The target is a DNA-binding MarR family transcriptional regulator from Microbacterium.

Target sequence: MKDGERDVVWVELQKAAAMLDNELSARLDERVGMSSTEFQLLWYLANAVDRSLTMSEAAARLSMSPSGMTRLADRLVRRGWVERMTDAANRRFAIITLTAEGVTAARDGYRVARTARKQLFDARLTEDETRALGGIVGKLLGRIDLTDVTP

Starting minibinder sequence: MSERERIRREFRRRARRLLRRIRRLLRRYLETGEASPEERREFRRLQREHLRLYMKYGGRAGIGEEVEDFAEEFKEHSALLDSGEFMNYDVTDE

In silico complex, binder last:
Amino acid sequence: MKDGERDVVWVELQKAAAMLDNELSARLDERVGMSSTEFQLLWYLANAVDRSLTMSEAAARLSMSPSGMTRLADRLVRRGWVERMTDAANRRFAIITLTAEGVTAARDGYRVARTARKQLFDARLTEDETRALGGIVGKLLGRIDLTDVTP
Amino acid sequence: MSERERIRREFRRRARRLLRRIRRLLRRYLETGEASPEERREFRRLQREHLRLYMKYGGRAGIGEEVEDFAEEFKEHSALLDSGEFMNYDVTDE
Repeated sequence: MKDGERDVVWVELQKAAAMLDNELSARLDERVGMSSTEFQLLWYLANAVDRSLTMSEAAARLSMSPSGMTRLADRLVRRGWVERMTDAANRRFAIITLTAEGVTAARDGYRVARTARKQLFDARLTEDETRALGGIVGKLLGRIDLTDVTP
Repeated sequence: MSERERIRREFRRRARRLLRRIRRLLRRYLETGEASPEERREFRRLQREHLRLYMKYGGRAGIGEEVEDFAEEFKEHSALLDSGEFMNYDVTDE
């Protein structure tokens, strides 16, 4: 494969991801008053044990700087969607947990996201293409490709 | 033995045991490519125990850095297991 072809794939993957995120963000804002990043955090918390994550875990899953994570968490606390537990003796100690309102917000955001996925993603890809893409994206994110472990 | 030393020793014992369990779970997953319902329940138990351990010891003076190092190591293993087969979607079904 030529370098020019590799460059196109590289650039167009980024463009496709940005387009999908922009469209989801617009729908989340319009329908539930929620940013894409706010929805992502609520979604991770909703799927976490006891609906809780350490701040470090949350930042890692969102690929977010510590300062960015703090601002996001503060925003969700002000909205009443999460609670923060901190400790004066250990500034690094921080846990965030969904409130009951946060669970509802996560569910509402998920319904919007599911509709967007069906219209913008599922309608354009076959099941096999989606599965293959899942494997490809996993490799790019640094996850182990388990299909190669069991020959 | 001092109270601080006793607490640190207890933390290390529990942290080591938890890390061994998640490494074993990850190794089985890497070998089989699948996660049984029992393995999914074990993963959630390990995540819950990690959170409890972090909450119990994370604010204690004198061991907070060691607790954060443990949490970082646990997170690395947990993130690899979060790749799909171990995820639980409580919000979508409730």

All structures and binding outcomes described here are computed predictions, not laboratory measurements.

The first mutant carries T92->F, in a loop near the binder's C-terminus. The starting design cannot be placed reliably on the target, so T92 has no contacts to report. For this mutant, we'd expect stronger binding than the start's. The binder now settles into a defined position, with F92 against target W43, A46, A106, R107 and Y110. The ring probably anchors the tail by covering a largely nonpolar patch that threonine is too small and polar to fill. This mutant becomes the parent, the best design so far and the base for further swaps.

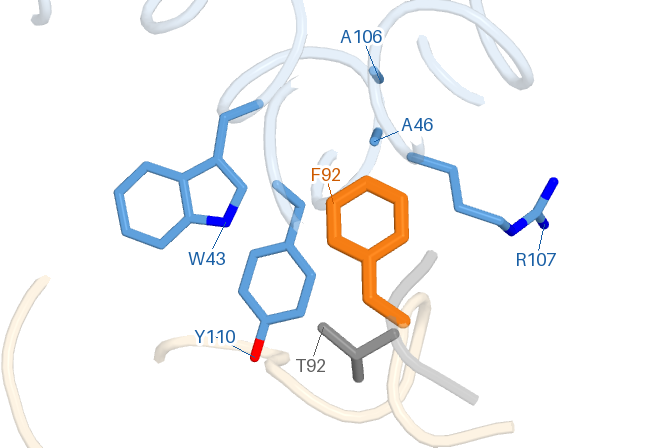
T92->F beside target W43, A46, A106, R107 and Y110, with the old side chain gray, the new one orange and target residues blue. Only one of the repeated predictions is pictured each time, with dashes for its possible hydrogen bonds; the text counts only contacts that most of the models share.

H50->F changes a residue in the binder's second helix that rests on target E57. Per the model, it probably leaves recognition of the target intact. F50 touches target T54 as well as E57, and binder L51 picks up target D50. Extra contacts need not mean extra affinity, perhaps because these polar partners offer a nonpolar side chain little. The parent keeps H50.

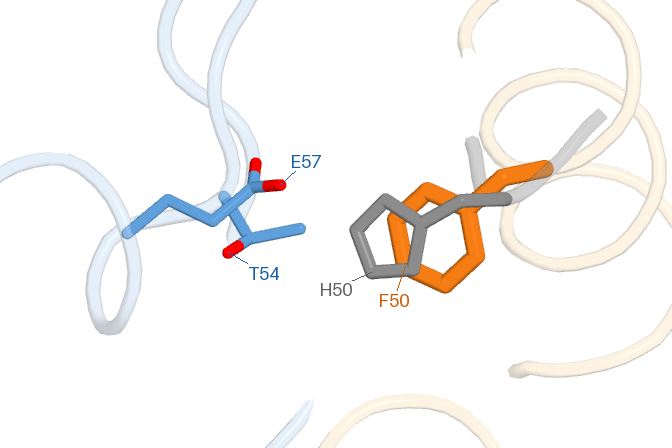
H50->F with target T54 and E57.

F92->W enlarges the ring lying against target W43, A46, A106, R107 and Y110. The modelled complex holds together about as tightly as the parent's. Tryptophan meets the same residues, suggesting that the patch accepts either aromatic and that phenylalanine already covers what is useful. F92 stays.

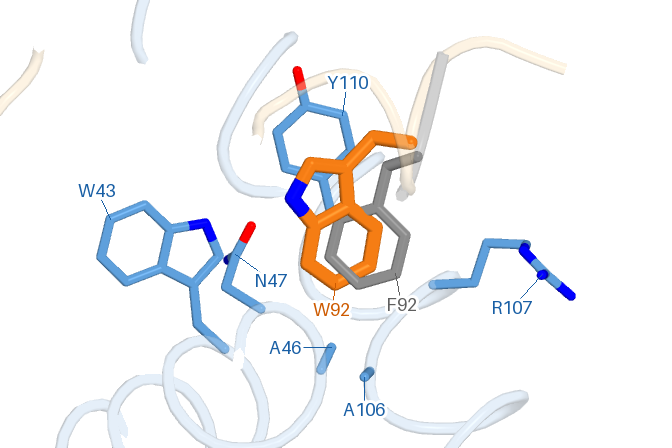
F92->W among target W43, A46, N47, A106, R107 and Y110.

R44->K alters a second-helix arginine that hydrogen-bonds to the backbone of target N47 and leans on target V49. In predicted binding, this is neither a gain nor a loss. Lysine keeps the hydrogen bond but leaves V49, and binder K75 loses its contact with target A60. Both losses seem affordable, though the swap is not carried forward.

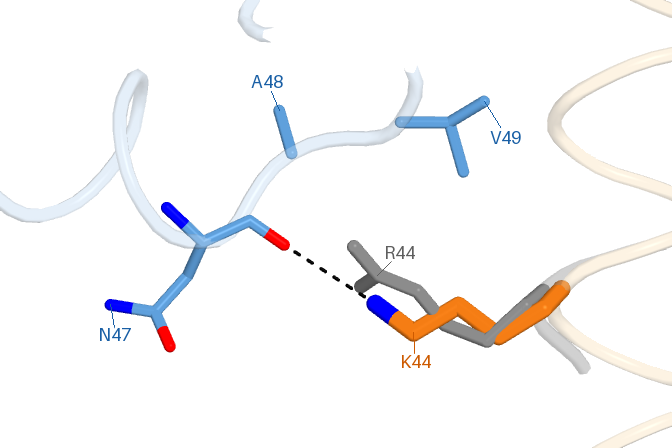
R44->K near target N47, A48 and V49.

One turn along that helix, Q47->V replaces a glutamine that also lies against target V49. Our computational screen predicts much weaker binding. The mutant has no dependable docked position, so its contacts cannot be read. Valine is shorter, branches close to the backbone and suits helices less well, any of which might spoil the fit.

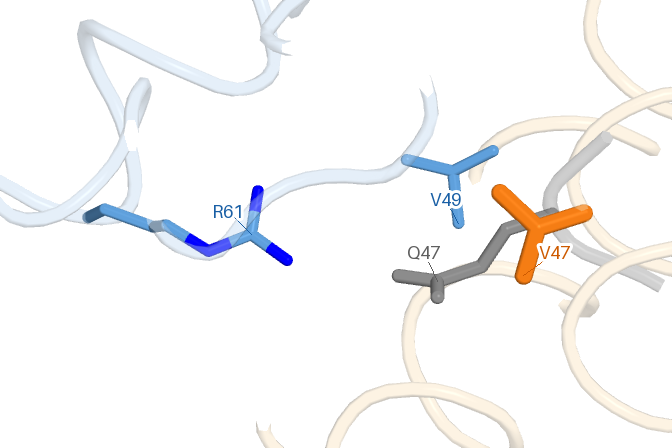
Q47->V with target V49 and R61.

In the binder's third helix, E72->R reverses the charge of a residue that only grazes target S56. The mutant's predicted affinity sinks below the parent's, and the model no longer settles on a bound arrangement. So faint a contact does not explain the loss, although a positive charge may be unwelcome here.

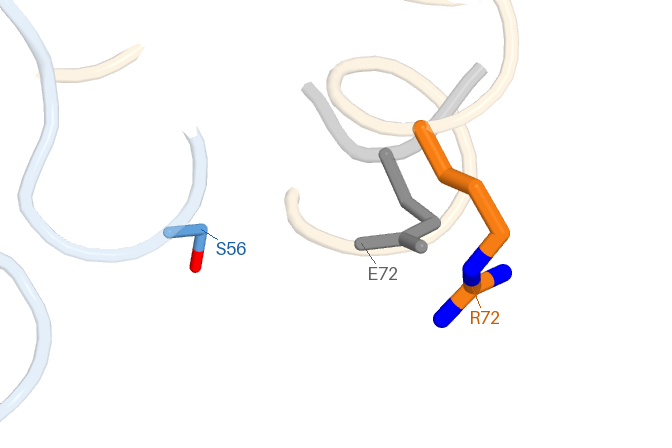
E72->R beside target S56.

R48->E reverses a charge in the second helix, where the arginine touches target V49 and forms a salt bridge with target D50. We'd expect this mutant to bind more weakly than the parent. Its placement is uncertain, but a likely cause is that attraction to D50 turns into repulsion between two acids.

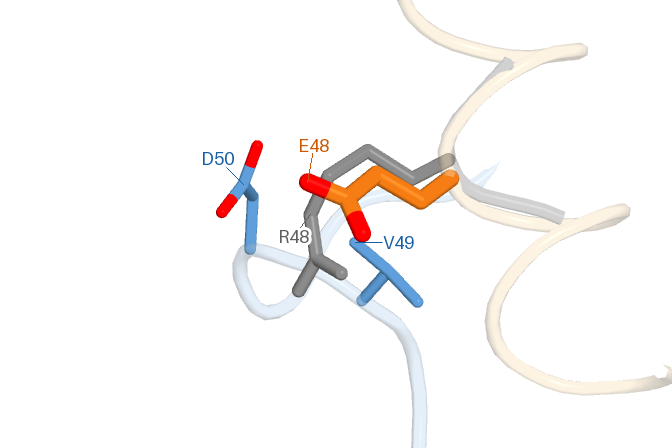
R48->E with target V49 and D50.

R44->N puts a short, neutral amide where arginine reaches target V49 and the backbone of target N47. Per the model, recognition is probably unaffected. Asparagine keeps the V49 contact and gives up the hydrogen bond, the opposite of lysine's trade. Neither contact alone, nor the positive charge, appears essential. The parent retains R44.

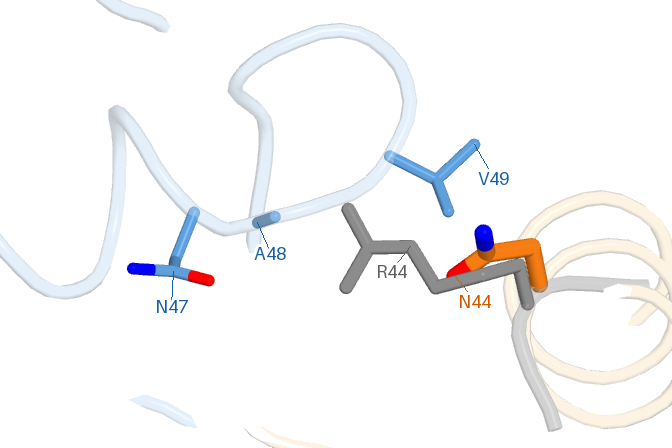
R44->N near target N47, A48 and V49.

R44->Y brings an aromatic ring to the same position, again replacing arginine's contacts with target N47 and V49. The predicted complex is far less tight than the parent's, and no trustworthy docking emerges. Since lysine and asparagine are tolerated, the trouble probably lies in fitting a broad, rigid ring against this target loop.

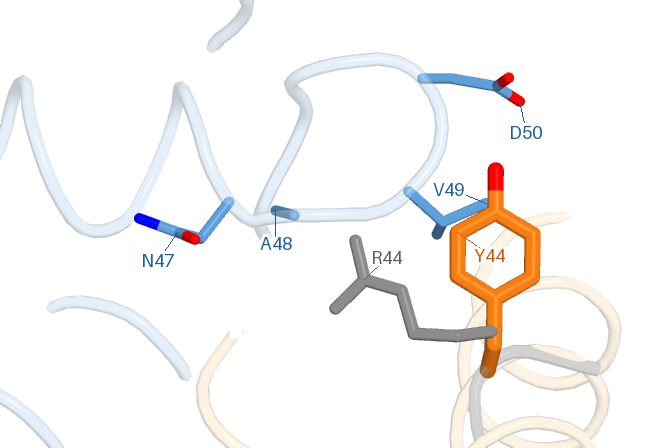
R44->Y near target N47, A48, V49 and D50.

M55->F changes a second-helix methionine nestled against M85 and I95 on the target's strands. In predicted binding, it is a large step backward. The binder can no longer be placed with confidence. Both side chains are hydrophobic, so shape is the likely issue: methionine can bend to follow a surface where a flat ring cannot.

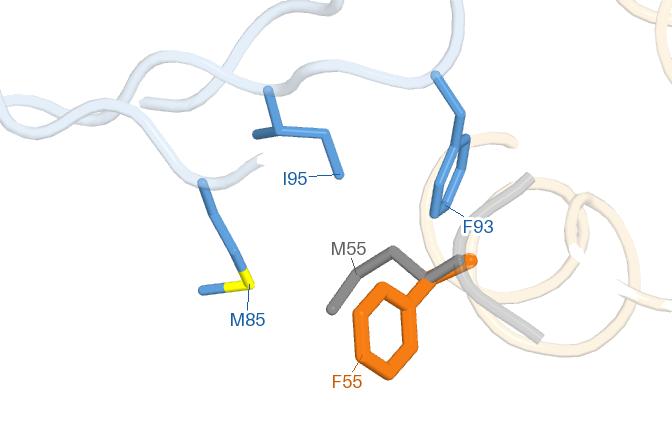
M55->F with target M85, F93 and I95.

F43->Y adds a hydroxyl to a second-helix residue that makes no consistent contact with the target. Our computational screen predicts stronger binding. Tyrosine has no regular partner on the target either, so the contacts leave the gain unexplained. This mutant, carrying F92 and Y43, becomes the parent.

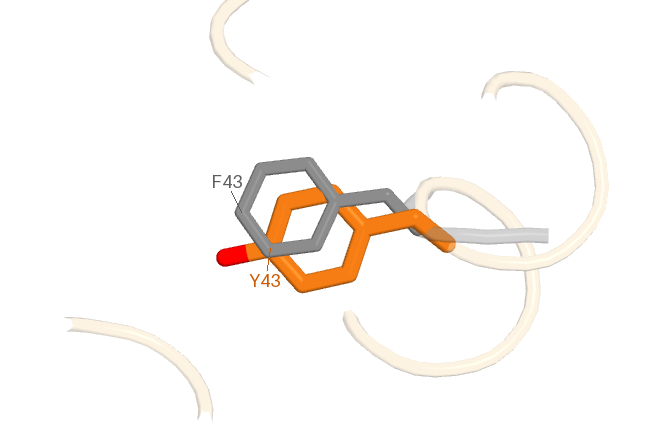
F43->Y, with no target residue near enough to be drawn.

K75->G removes a third-helix side chain that lies across target S56, E57 and A60. The mutant's predicted affinity rises far above the parent's. Glycine merely brushes target E57, A60 and R61, but its surroundings change. Binder Y43 and S78 gain hydrogen bonds to target R61, and binder H50 settles against target E57. Meanwhile, binder Y54 loses its hydrogen bond to the backbone of target R92, and binder V91 parts from target N47.

Glycine usually costs a helix some stability, but here removing the long lysine plausibly lets neighboring residues close in on the target. The hydroxyl added at position 43 now has a partner, too. G75 joins F92 and Y43 in the new parent.

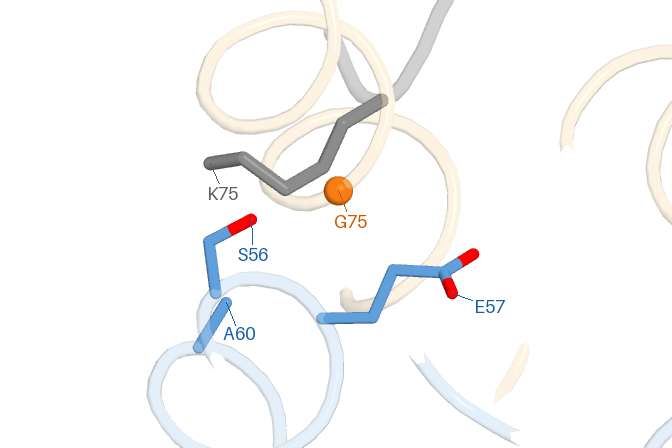
K75->G beside target S56, E57 and A60.

G33->D places an acid in a binder loop, at a position with no lasting target contact. We'd expect binding on par with the parent's. Aspartate forms a salt bridge with target R143, but such a pair may earn little when both charges are already well satisfied by water. The swap is not kept.

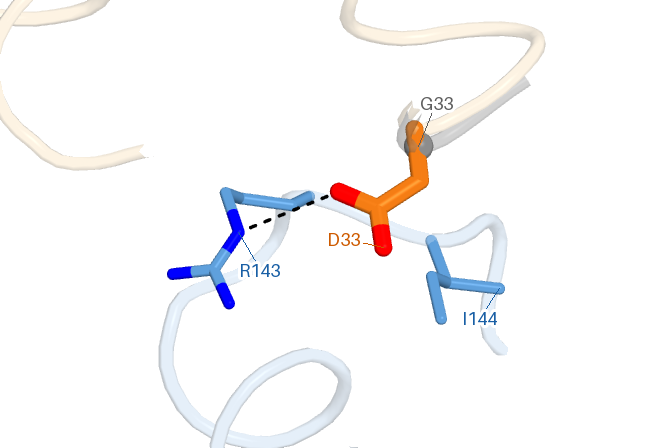
G33->D with target R143 and I144.

L30->H changes a first-helix leucine that just skims target G142 and T147. Per the model, recognition probably stays as it is. Histidine lies against target I144 and hydrogen-bonds to its backbone. Elsewhere, the backbone of binder Y89 gains a hydrogen bond to target R114, and binder E94 forms a salt bridge with target R111. The contacts do not show why these additions bring no benefit, and L30 remains.

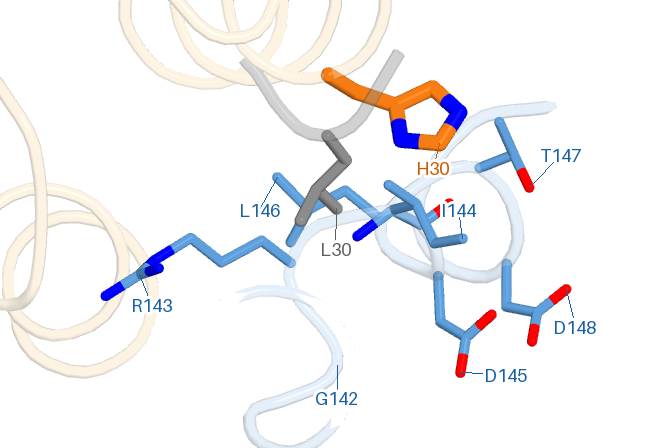
L30->H alongside the target stretch from G142 to D148.

G58->F adds a large side chain at a second-helix glycine whose backbone hydrogen-bonds to target N90. The modelled complex is less tight than the parent's. The ring rests on target N90 and F93, but the original hydrogen bond is gone. Binder Y54 also loses its hydrogen bond to the backbone of target A94, and binder E68 loses its hold on target N90 and R92. The ring probably props the surfaces apart, costing more than it contributes.

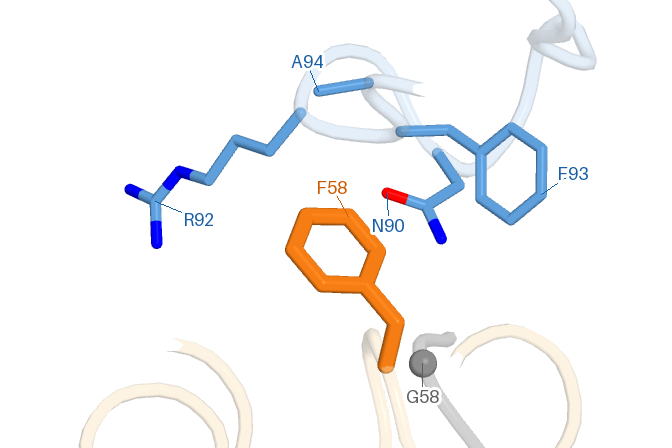
G58->F among target N90, R92, F93 and A94.

E68->P replaces a third-helix glutamate that lies against target R92 and hydrogen-bonds to target N90 and the backbone of target F93. In predicted binding, this falls far behind the parent, with no reliable bound structure. Proline cannot reproduce those hydrogen bonds and lacks the backbone NH that helps hold a helix together, so both the interface and the helix may suffer.

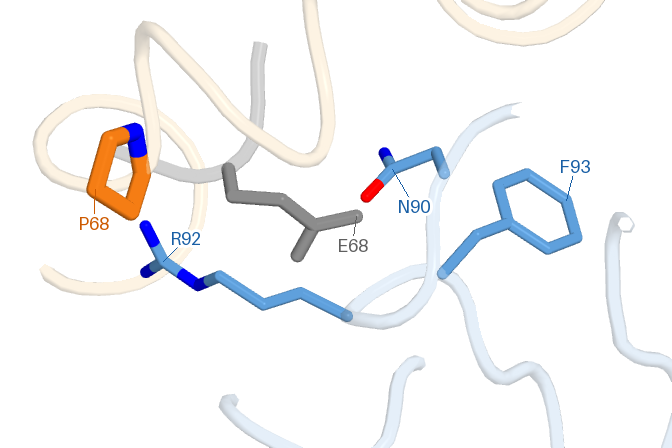
E68->P laid onto the parent's pose, with target N90, R92 and F93.

F74->Y adds a hydroxyl to a third-helix ring in glancing contact with target E57. The mutant's predicted affinity stays about level with the parent's. Tyrosine touches E57 just as lightly, so the hydroxyl seems to find nothing useful to do. F74 is retained.

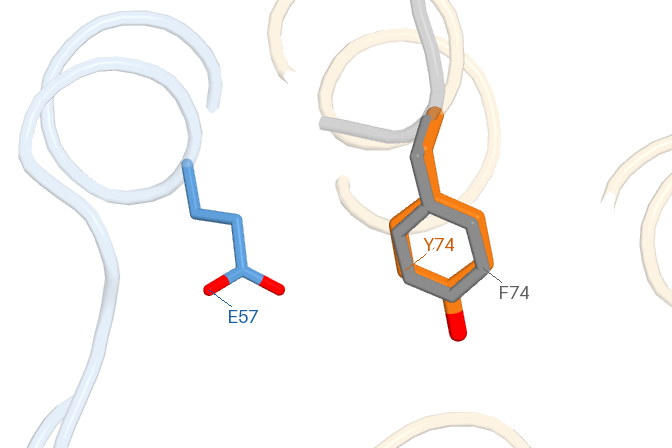
F74->Y beside target E57.

The best design overall combines T92->F, F43->Y and K75->G. It has a confidently modelled interface and is predicted to bind far better than the start.

Final sequence: MSERERIRREFRRRARRLLRRIRRLLRRYLETGEASPEERREYRRLQREHLRLYMKYGGRAGIGEEVEDFAEEFGEHSALLDSGEFMNYDVFDE

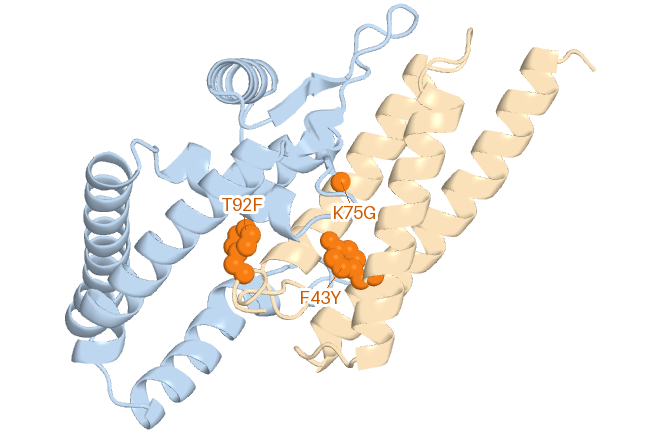
The whole final complex, with the target pale blue, the binder pale orange and the side chains that differ from the start as orange spheres.

Against this target, the predictions favor an aromatic anchor at binder position 92, either phenylalanine or tryptophan, on the patch around target W43 and Y110. Binder M87, Y89 and V91 also gather on W43, while binder D90 and D93 pair with target R114. A second nonpolar contact sets binder L51, Y54 and M55 around target I95, with flexible methionine preferred to phenylalanine at 55.

They also favor leaving room for polar contacts. Glycine at binder position 75 goes with hydrogen bonds from binder Y43 and S78 to target R61, which also pairs with binder D82. Glycine at 58 and glutamate at 68 suit the target's N90 to F93 loop, where binder D69 and E72 form salt bridges with target R92 in the final design. Around target V49, the preferred binder residues are glutamine at 47 and arginine at 48, while 44 accepts arginine, lysine or asparagine.

The swaps to avoid, according to the predictions, are tyrosine at binder position 44, phenylalanine at 55 or 58, valine at 47, proline at 68 and charge reversal at 48 or 72. The extra contacts made from positions 30, 33 and 50 bring no clear predicted gain, so a good fit at the main patches appears to matter more than touching more of the target.